# Antibody replacements at the surface of ribosomal protein bS16

The site on small ribosomal subunit protein bS16 posed a mixed chemical problem: a binder had to accommodate aliphatic side chains on helices, exposed backbone groups, and nearby polar and basic residues. The structures and binding outcomes described here were all predictions, with no affinity measurements behind them.

Target sequence: MVVIRLARGGSKHRPFYNVIVTDSRSRRDGRFIERVGFYNPVANEKQERVRLNADRLNHWIAQGAQVSDSVAKLIKEQKAA

Starting antibody Fv: VH: QVQLVQSGAEVKKPGSSVKVSCKASGGSFSISRLSWVRQAPGQGLEWMGWILPVVSITNYAQKFQGRVIITADESSNTAYMELNSLKSEDTAVYYCAKQLSNGSGEDDDDDGRFAFIWGQGTMVTVSS VL: DIVLTQTPLSLPVSLGDQASISCRSSQSAVDYYGKSLFHWYLQKPGQSPKLLIYKASNRASGVPDRFSGSGSGTDFTLKISRVEAEDLGVYFCSQIDYSLRATFGAGTKLELK

This is the structural model for those sequences.
Amino acid sequence: MVVIRLARGGSKHRPFYNVIVTDSRSRRDGRFIERVGFYNPVANEKQERVRLNADRLNHWIAQGAQVSDSVAKLIKEQKAA
Amino acid sequence: QVQLVQSGAEVKKPGSSVKVSCKASGGSFSISRLSWVRQAPGQGLEWMGWILPVVSITNYAQKFQGRVIITADESSNTAYMELNSLKSEDTAVYYCAKQLSNGSGEDDDDDGRFAFIWGQGTMVTVSS
Amino acid sequence: DIVLTQTPLSLPVSLGDQASISCRSSQSAVDYYGKSLFHWYLQKPGQSPKLLIYKASNRASGVPDRFSGSGSGTDFTLKISRVEAEDLGVYFCSQIDYSLRATFGAGTKLELK
């Protein structure tokens, strides 16, 4: 099953999340299909906090990708902004 | 507790369109897919399509592609299904159904997902 | 495309009988982690379908323990240990594909002899 979720990157003290498309069946080998954005919770004024590639996101959602609660919140925040 | 309340029965002429509403309460509307399923008299269940309201993305069954339009209004927690170019074969009860999602698990397979909780149905009769 | 084959299509019973309904899928309903995309619904006369069993074996809220679901992969079974009058109706199996599209079996009508 294809899911769109956050994958933690960055460091212990400066978390950074990639918004990834992955197949839950292959999750154990660490592979994912595509990065469709990022979320930087510690972004300063000069740094982009959220980026979502709408075209790629919408493509995967149309194919039945599950959207995690965390990614759904980011999508809603982007729509409201 | 999830409840889905649909609009009332309709009688339509061939060639016209129908738009059925489905108001959701008692759960998350925006991040759960909502499906439409129909049942012709005396027949089985036929899935028509889903919408994910938060992004307004749809997936339609091939049979209905080009005739069905599924929309959602997050402000009123209401989904709509419009079926165009009606024929007598479109006479059926039309159900909305929320696909359950356990949400949240960033690295897990969410349980309970995609089982349907059904509205009461809307009878659409297409006759000349 | 997923094809669900329910057997039997009609199941005449006496009250108190055990009933067993089978559903066979053309594609596995269980993913790599064992998560099932397979569900059972009951449609009583004049009513909408109601969720009975989800994820192959979990009873929905309010469903009596005389109902049990089992199976994995492509073969699924619903059992009723002692049929009661309120159990009569049409039972549908359902499977969700990876695009989250639903397929339904043709239904099994549980009816009195």
């Amino acid at each position: 099953m294809v899911v769109i979720r956050l994958a933690r990157g960055g460091s212990k003290h400066r978390p950074f999340y990639n918004v990834i498309v992955t197949d839950s069946r292959s999750r154990r080998d660490g592979r994912f299909i595509e990065r469709v954005g990022f979320y930087n919770p510690v972004a300063n004024e000069k740094q982009e906090r959220v980026r979502l590639n709408a075209d790629r996101l919408n493509h995967w959602i149309a194919q039945g990708a599950q959207v995690s609660d965390s990614v759904a919140k980011l999508i809603k925040e982007q729509k409201a902004a | 507790q999830v409840q889905l309340v649909q609009s009332g029965a309709e009688v339509k002429k061939p060639g016209s369109s129908v738009k059925v509403s489905c108001k959701a309460s008692g759960g998350s509307f925006s991040i759960s897919r909502l499906s439409w399923v129909r049942q012709a008299p005396g027949q089985g269940l036929e899935w028509m399509g889903w919408i994910l309201p938060v992004v307004s993305i749809t997936n339609y069954a091939q049979k209905f592609q080009g005739r069905v339009i599924i929309t959602a209004d997050e402000s009123s927690n209401t989904a709509y299904m419009e079926l165009n170019s009606l024929k007598s074969e479109d006479t059926a009860v039309y159900y909305c159904a929320k696909q359950l999602s356990n949400g949240s698990g960033e690295d897990d397979d969410d349980d309970g997902r995609f089982a349907f909780i059904w509205g009461q149905g809307t009878m659409v009769t297409v006759s000349s | 495309d997923i094809v669900l084959t329910q057997t039997p299509l009609s199941l005449p019973v006496s009250l108190g009988d055990q009933a067993s309904i089978s559903c066979r899928s053309s594609q596995s309903a269980v993913d790599y982690y064992g998560k099932s995309l397979f569900h059972w619904y009951l449609q009583k006369p004049g009513q909408s379908p109601k969720l009975l069993i989800y994820k192959a074996s979990n009873r929905a809220s309010g469903v009596p323990d005389r109902f049990s679901g089992s199976g994995s992969g492509t073969d699924f079974t619903l059992k009723i240990s002692r049929v009661e009058a309120e159990d009569l109706g049409v039972y549908f199996c359902s499977q969700i594909d990876y695009s989250l599209r639903a397929t339904f079996g043709a239904g099994t009508k549980l009816e009195l002899k």

Residues were numbered sequentially along each chain, not by an antibody convention. Each trial made one replacement in the template, the best design up to that point.

## Heavy-chain isoleucine 57 to asparagine

The modelled interface deteriorated sharply when heavy-chain Ile57 became asparagine. This CDR-H2 isoleucine had rested against target Asn58, Ile61 and Ala62, and the variant could not be placed with confidence. A polar amide probably made a poor cover for this largely nonpolar helical patch.

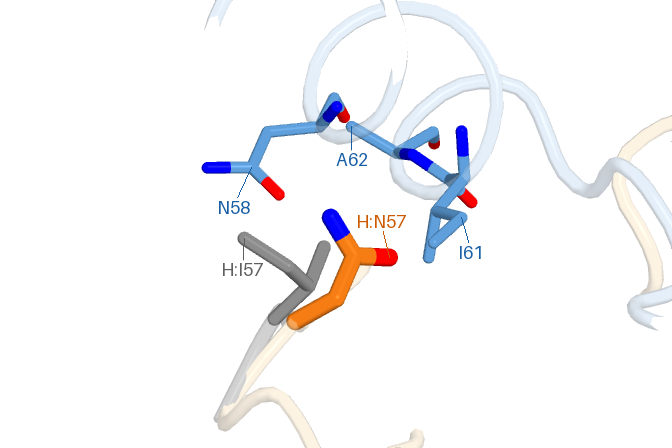
Heavy-chain isoleucine 57 (gray) to asparagine (orange), overlaid on the template pose beside target Asn58, Ile61 and Ala62 (blue). Here and below, any dashes link polar atoms that lie close in one sampled model; only those that persist from model to model count as bonds in the text.

## Heavy-chain valine 55 to isoleucine

Enlarging heavy-chain Val55 to isoleucine caused a large deterioration. The valine, also in CDR-H2, had contacted target Ile61 and Ile75, whereas no reliable pose emerged with isoleucine. Since hydrophobic character was preserved, the likely difficulty was a lack of room for the extra carbon.

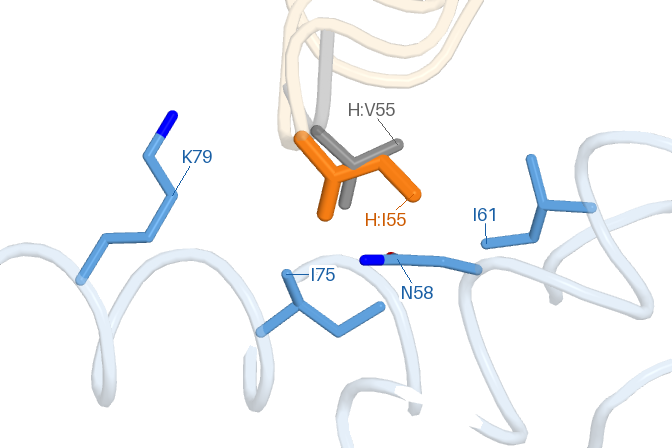
Heavy-chain valine 55 to isoleucine, with target Asn58, Ile61, Ile75 and Lys79.

## Heavy-chain tryptophan 50 to isoleucine

With isoleucine in place of heavy-chain Trp50, the modelled interface deteriorated severely. The CDR-H2 tryptophan had lain against target Ile61 and Ala62, and without it the docking became uncertain. A smaller, branched side chain presumably could not fill the space of the broad indole ring.

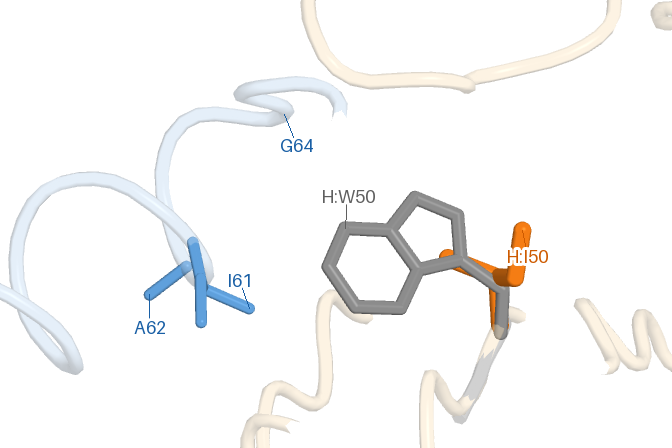
Heavy-chain tryptophan 50 to isoleucine, overlaid on the template pose near target Ile61, Ala62 and Gly64.

## Heavy-chain arginine 113 to glutamate

Changing heavy-chain Arg113 to glutamate made the modelled interface deteriorate. The CDR-H3 arginine had leaned on target Gln66, but glutamate found no lasting partner. The pose shifted, separating heavy-chain Val54, Val55 and Phe114 from target Lys76, Ile75 and Met1, respectively, while light-chain Tyr32 reached target Ser24. Another negative charge may have disturbed an already acidic loop.

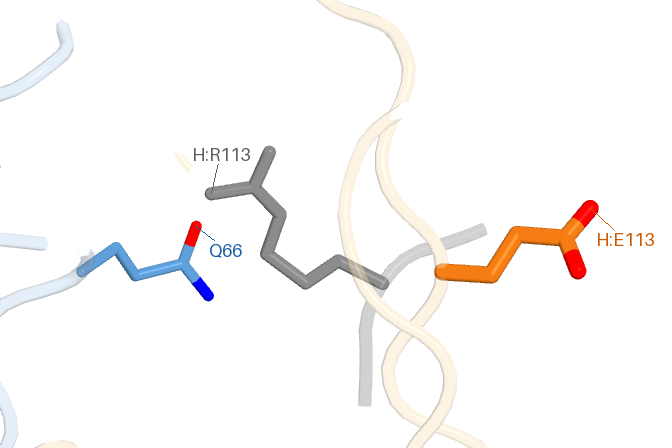
Heavy-chain arginine 113 to glutamate, with target Gln66.

## Heavy-chain glutamate 106 to lysine

Lysine in place of heavy-chain Glu106 left the modelled interface essentially unchanged. The CDR-H3 glutamate had hydrogen-bonded to target Ser68 and Ser70, while lysine made no persistent contact. Those bonds apparently contributed little net benefit, perhaps because water could satisfy the same groups.

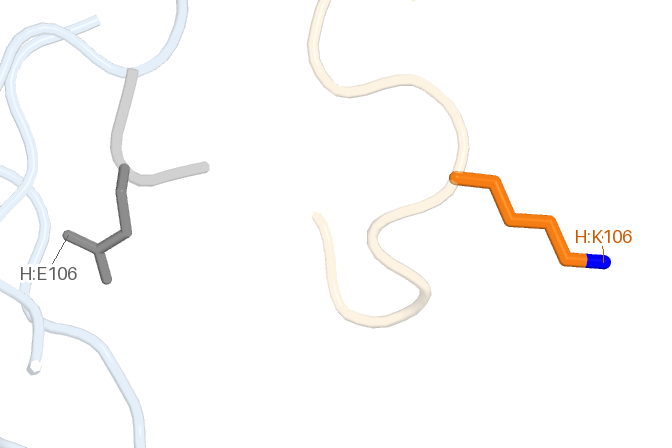
Heavy-chain glutamate 106 to lysine, with the template overlaid on the new pose and no target residue close enough to draw.

## Heavy-chain valine 54 to glutamate

A large deterioration followed the replacement of heavy-chain Val54 by glutamate. In CDR-H2, valine had packed against target Ile75 and Lys76, with its backbone hydrogen-bonded to Lys79. The variant had no dependable pose, suggesting that nearby lysines could not compensate for placing a carboxylate against nonpolar surface.

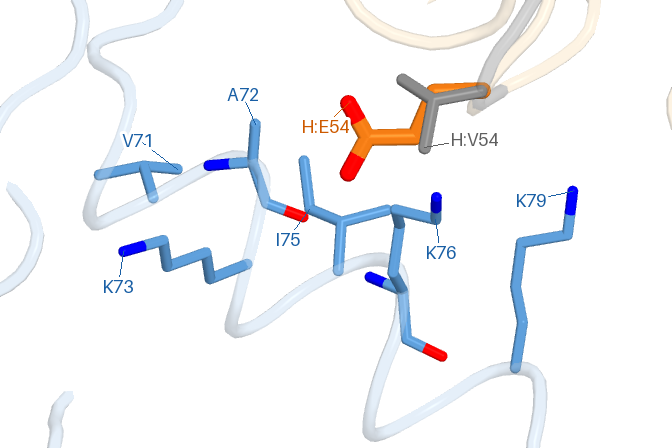
Heavy-chain valine 54 to glutamate, overlaid on the template pose near target Ala72, Ile75, Lys76 and Lys79.

## Heavy-chain arginine 113 to tyrosine

The modelled interface held steady when heavy-chain Arg113 became tyrosine. Contact with target Gln66 disappeared, and the ring established no consistent substitute. Losing arginine therefore seemed insufficient to explain the earlier result with glutamate.

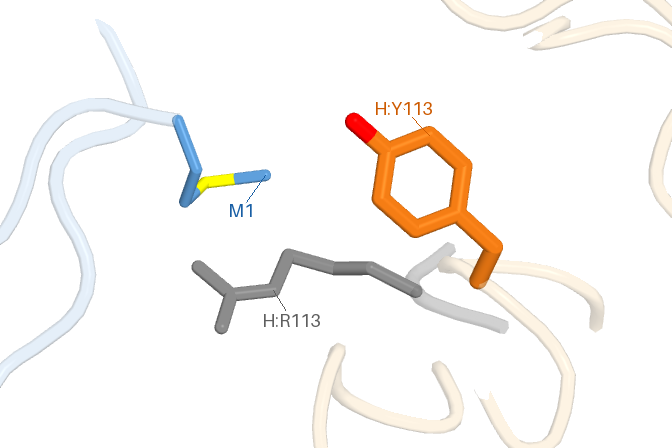
Heavy-chain arginine 113 to tyrosine near target Met1, with the template overlaid on the new pose.

## Light-chain tyrosine 98 to glycine

Reducing light-chain Tyr98 to glycine made little difference to the modelled interface. The CDR-L3 tyrosine had only grazed target Gln63 and Gly64, and glycine remained marginally in touch with these and Met1. The pose moved and heavy-chain Glu106 lost its hydrogen bond to target Ser70, without evident cost.

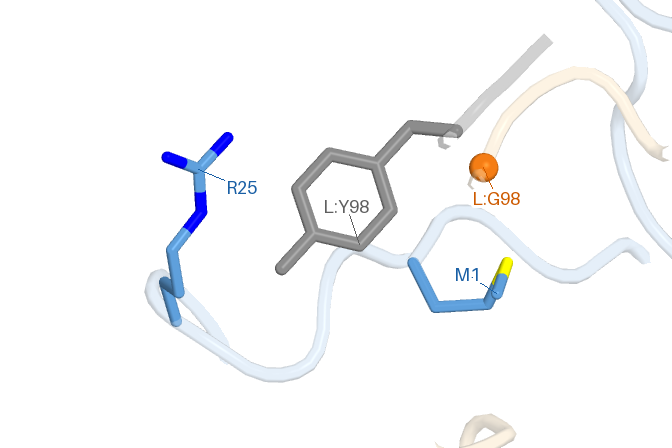
Light-chain tyrosine 98 to glycine, with target Met1 and Arg25.

## Heavy-chain aspartate 107 to tryptophan

Replacing heavy-chain Asp107 with tryptophan left the modelled interface about as good as before. A glancing contact with target Arg5 gave way to one with Ser24, so this CDR-H3 ring probably buried little target surface. Heavy-chain Ile31 also left target Ala72, and heavy-chain Glu106 lost its bond to target Ser70.

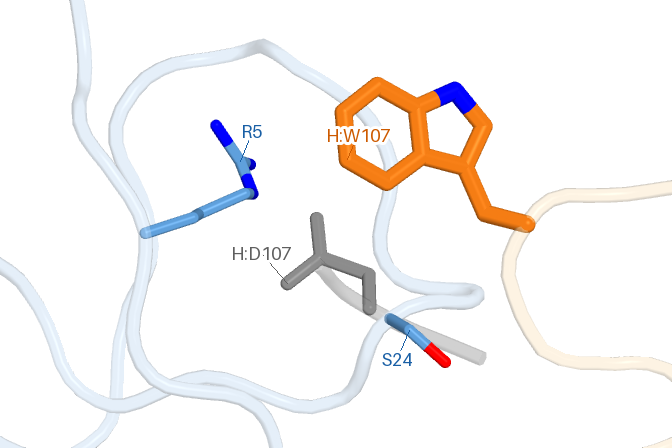
Heavy-chain aspartate 107 to tryptophan near target Arg5 and Ser24, with the template overlaid on the new pose.

## Heavy-chain arginine 113 to threonine

The modelled interface neither improved nor deteriorated appreciably with threonine replacing heavy-chain Arg113. Like tyrosine, threonine gave up target Gln66 and gained no stable partner, suggesting that this position tolerated uncharged side chains of quite different sizes.

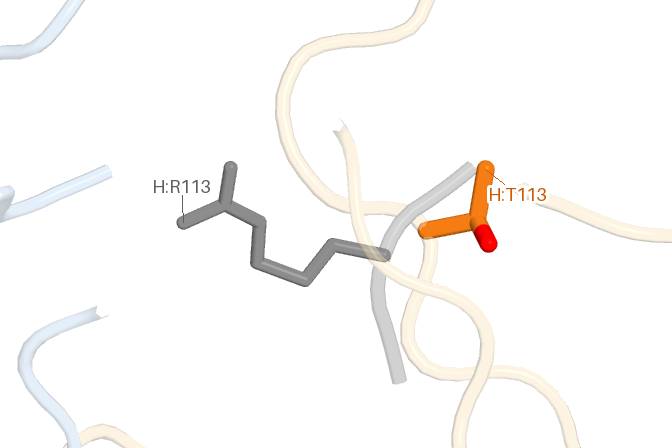
Heavy-chain arginine 113 to threonine, with the template overlaid on the new pose and no target residue within drawing range.

## Heavy-chain aspartate 108 to tyrosine

Exchanging heavy-chain Asp108 for tyrosine had no clear effect on the modelled interface. The CDR-H3 aspartate had brushed target Arg27, whereas tyrosine settled against target Val3. Heavy-chain Glu106 meanwhile lost its bond to target Ser70. The new hydrophobic contact may have been too peripheral to matter.

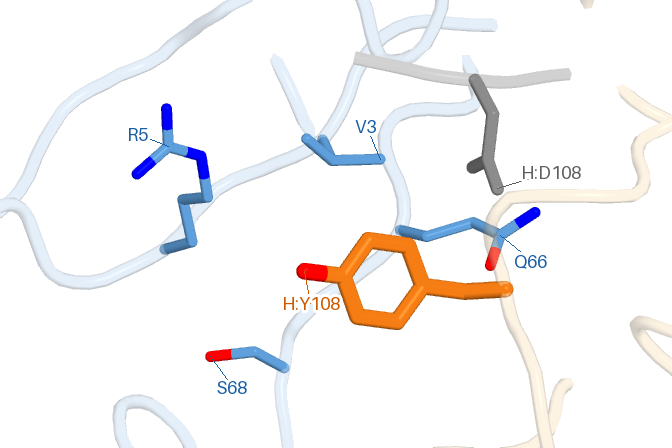
Heavy-chain aspartate 108 to tyrosine near target Val3, Arg5, Gln66 and Ser68, with the template overlaid on the new pose.

## Light-chain leucine 37 to valine

Shortening light-chain Leu37 to valine left the modelled interface much the same. The CDR-L1 leucine had touched target Met1, which valine no longer reached consistently. That contact appeared dispensable.

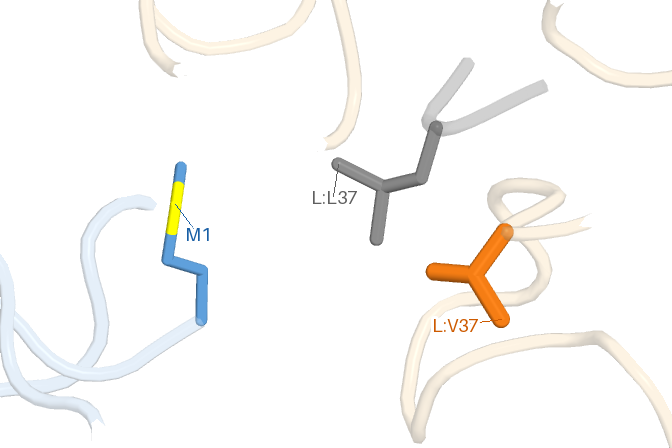
Light-chain leucine 37 to valine, with target Met1.

## Heavy-chain isoleucine 57 to arginine

When heavy-chain Ile57 became arginine, the modelled interface deteriorated greatly. The fit against target Asn58, Ile61 and Ala62 gave way to an uncertain pose. Together with the asparagine trial, this suggested that the patch disfavored polar side chains, whether neutral or positively charged.

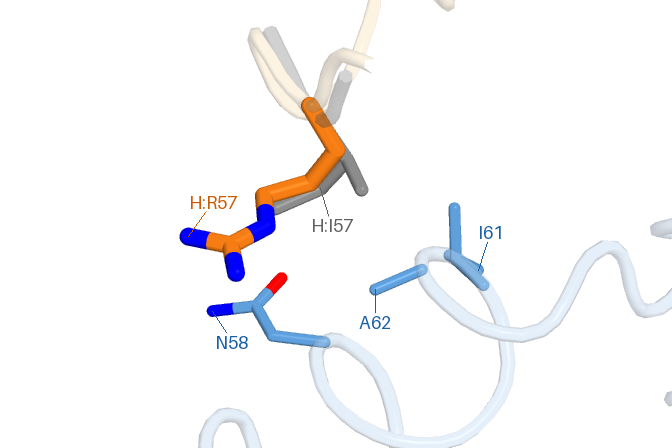
Heavy-chain isoleucine 57 to arginine, with target Asn58, Ile61 and Ala62.

## Heavy-chain valine 54 to lysine

The modelled interface deteriorated with lysine replacing heavy-chain Val54, though less than with glutamate. Valine's contacts with target Ile75, Lys76 and Lys79 could not be compared with new ones, because the variant's placement was unreliable. The failure of both charges pointed to a need for compact nonpolar packing.

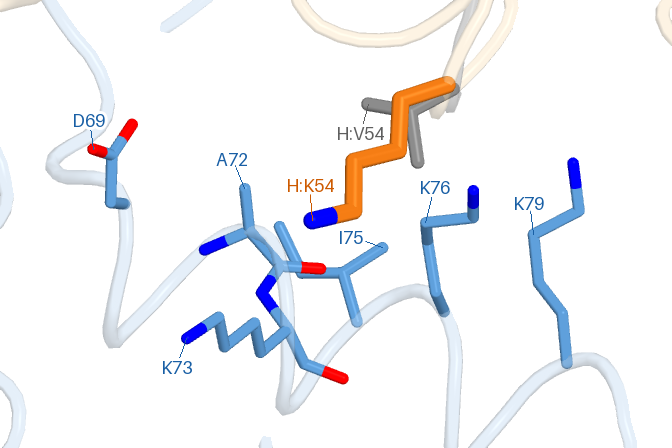
Heavy-chain valine 54 to lysine, overlaid on the template pose near target Asp69, Ile75, Lys76 and Lys79.

## Heavy-chain arginine 33 to leucine

Substituting leucine for heavy-chain Arg33 brought a severe deterioration. This CDR-H1 arginine had hydrogen-bonded to the backbone of target Ile61 and Ala65 while lying against Gly64. Leucine's side chain could donate no such bonds, which plausibly explained why no convincing pose was found.

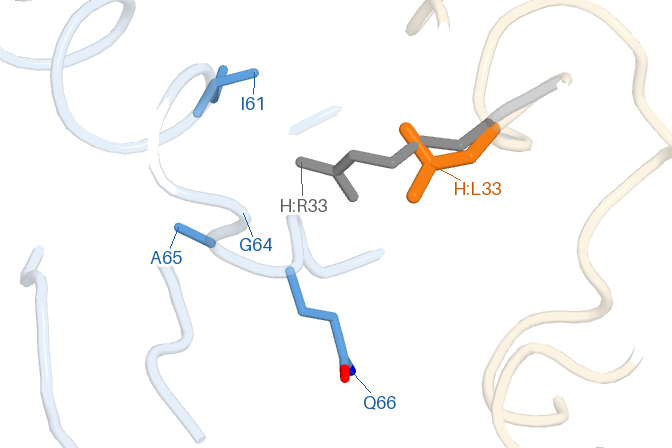
Heavy-chain arginine 33 to leucine, overlaid on the template pose near target Ile61, Gly64, Ala65 and Gln66.

## Heavy-chain isoleucine 57 to valine

With valine in place of heavy-chain Ile57, the modelled interface improved, and the variant became the template. Valine kept the contacts with target Asn58, Ile61 and Ala62, although heavy-chain Ile31 left target Ala72 and heavy-chain Glu106 lost its bond to target Ser70. The contacts alone did not explain the gain. Unlike asparagine and arginine, valine preserved a branched nonpolar surface, and its smaller size may have eased the fit.

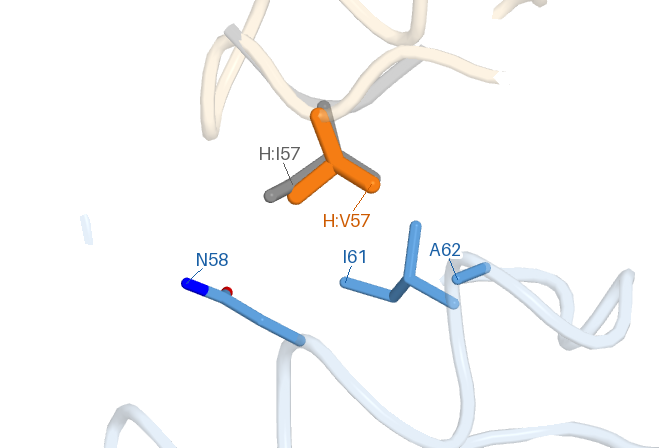
Heavy-chain isoleucine 57 to valine, with target Asn58, Ile61 and Ala62.

## Heavy-chain tryptophan 50 to valine

Changing heavy-chain Trp50 to valine made the modelled interface deteriorate sharply relative to the new template. Removing the ring beside target Ile61 again left the pose unresolved. As with isoleucine, hydrophobicity without the indole's size and shape seemed inadequate.

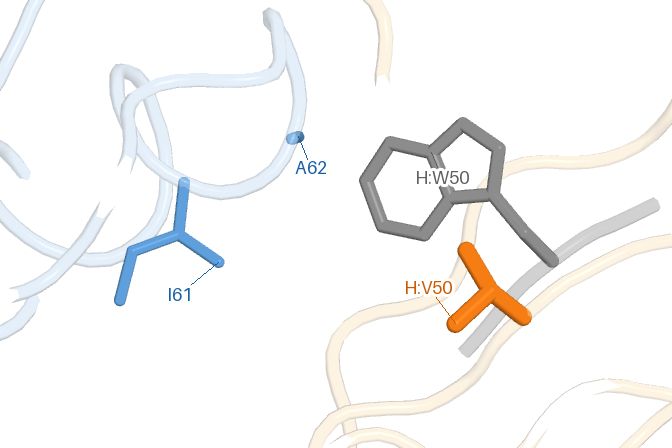
Heavy-chain tryptophan 50 to valine, with target Ile61 and Ala62.

## Heavy-chain arginine 113 to proline

Replacing heavy-chain Arg113 with proline improved the modelled interface, and the replacement was retained. In this template arginine only skimmed target Met1, and proline had no regular target contact, but the pose shifted. Heavy-chain Asn102 gained a backbone hydrogen bond to target Gln66, heavy-chain Ile31 regained target Ala72, and heavy-chain Ser30 exchanged a hydrogen bond to target Lys76 for packing. Heavy-chain Arg33 and Val54 lost their packing against target Gly64 and Ala72, respectively.

Because tyrosine and threonine had been neutral and glutamate harmful, proline's restricted backbone may have helped by shaping CDR-H3. Those trials used the earlier template, however, so the comparison was imperfect.

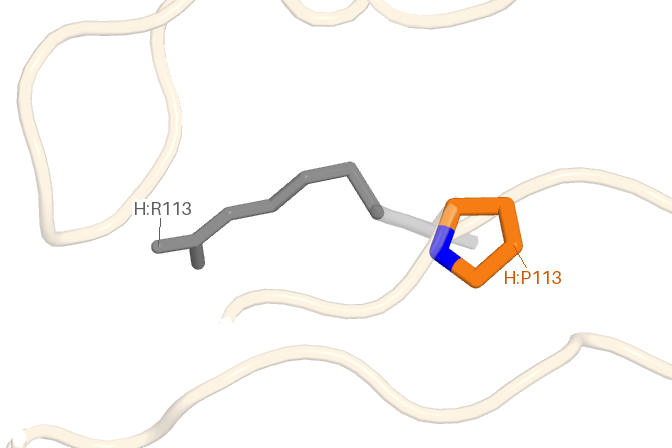
Heavy-chain arginine 113 to proline, with the template overlaid on the new pose and no target residue near enough to show.

## The resulting design and the target's preferences

The best design combined heavy-chain isoleucine 57 to valine with heavy-chain arginine 113 to proline. Its modelled interface was confidently predicted and had improved greatly over the start.

Final sequence: VH: QVQLVQSGAEVKKPGSSVKVSCKASGGSFSISRLSWVRQAPGQGLEWMGWILPVVSVTNYAQKFQGRVIITADESSNTAYMELNSLKSEDTAVYYCAKQLSNGSGEDDDDDGPFAFIWGQGTMVTVSS VL: DIVLTQTPLSLPVSLGDQASISCRSSQSAVDYYGKSLFHWYLQKPGQSPKLLIYKASNRASGVPDRFSGSGSGTDFTLKISRVEAEDLGVYFCSQIDYSLRATFGAGTKLELK

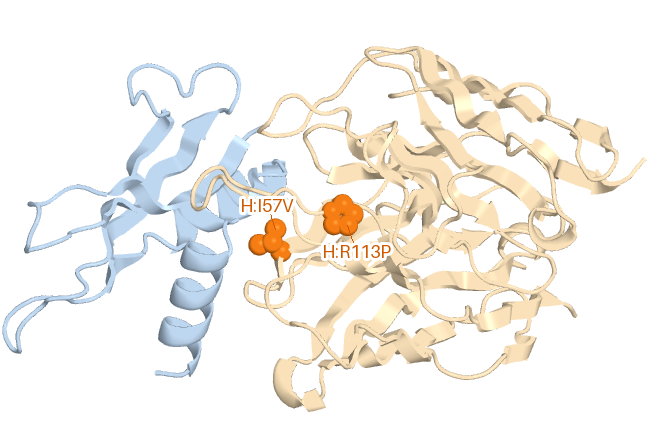
The final complex, with the target pale blue, the binder pale orange, and heavy-chain Val57 and Pro113 as orange spheres.

The predictions favored a closely fitted nonpolar CDR-H2 surface over target Ile61, Ala62 and Ile75. On the heavy chain, this meant a broad tryptophan at position 50 and compact valines at 54, 55 and 57, alongside Arg33 donating hydrogen bonds to the target backbone. Heavy-chain Leu52 against target Ile61, heavy-chain Asn59 bonded to the backbone of target Ala62, and the salt bridge from heavy-chain Glu74 to target Lys79 were present at both start and finish, but their importance went untested.

Heavy-chain positions 106 to 108 and light-chain positions 37 and 98 tolerated the replacements tried, while heavy-chain position 113 did best with proline, probably through loop shape. The predictions disfavored, all on the heavy chain, either charge at 54, extra bulk at 55, polar side chains at 57, smaller aliphatic residues at 50, leucine at 33 and glutamate at 113.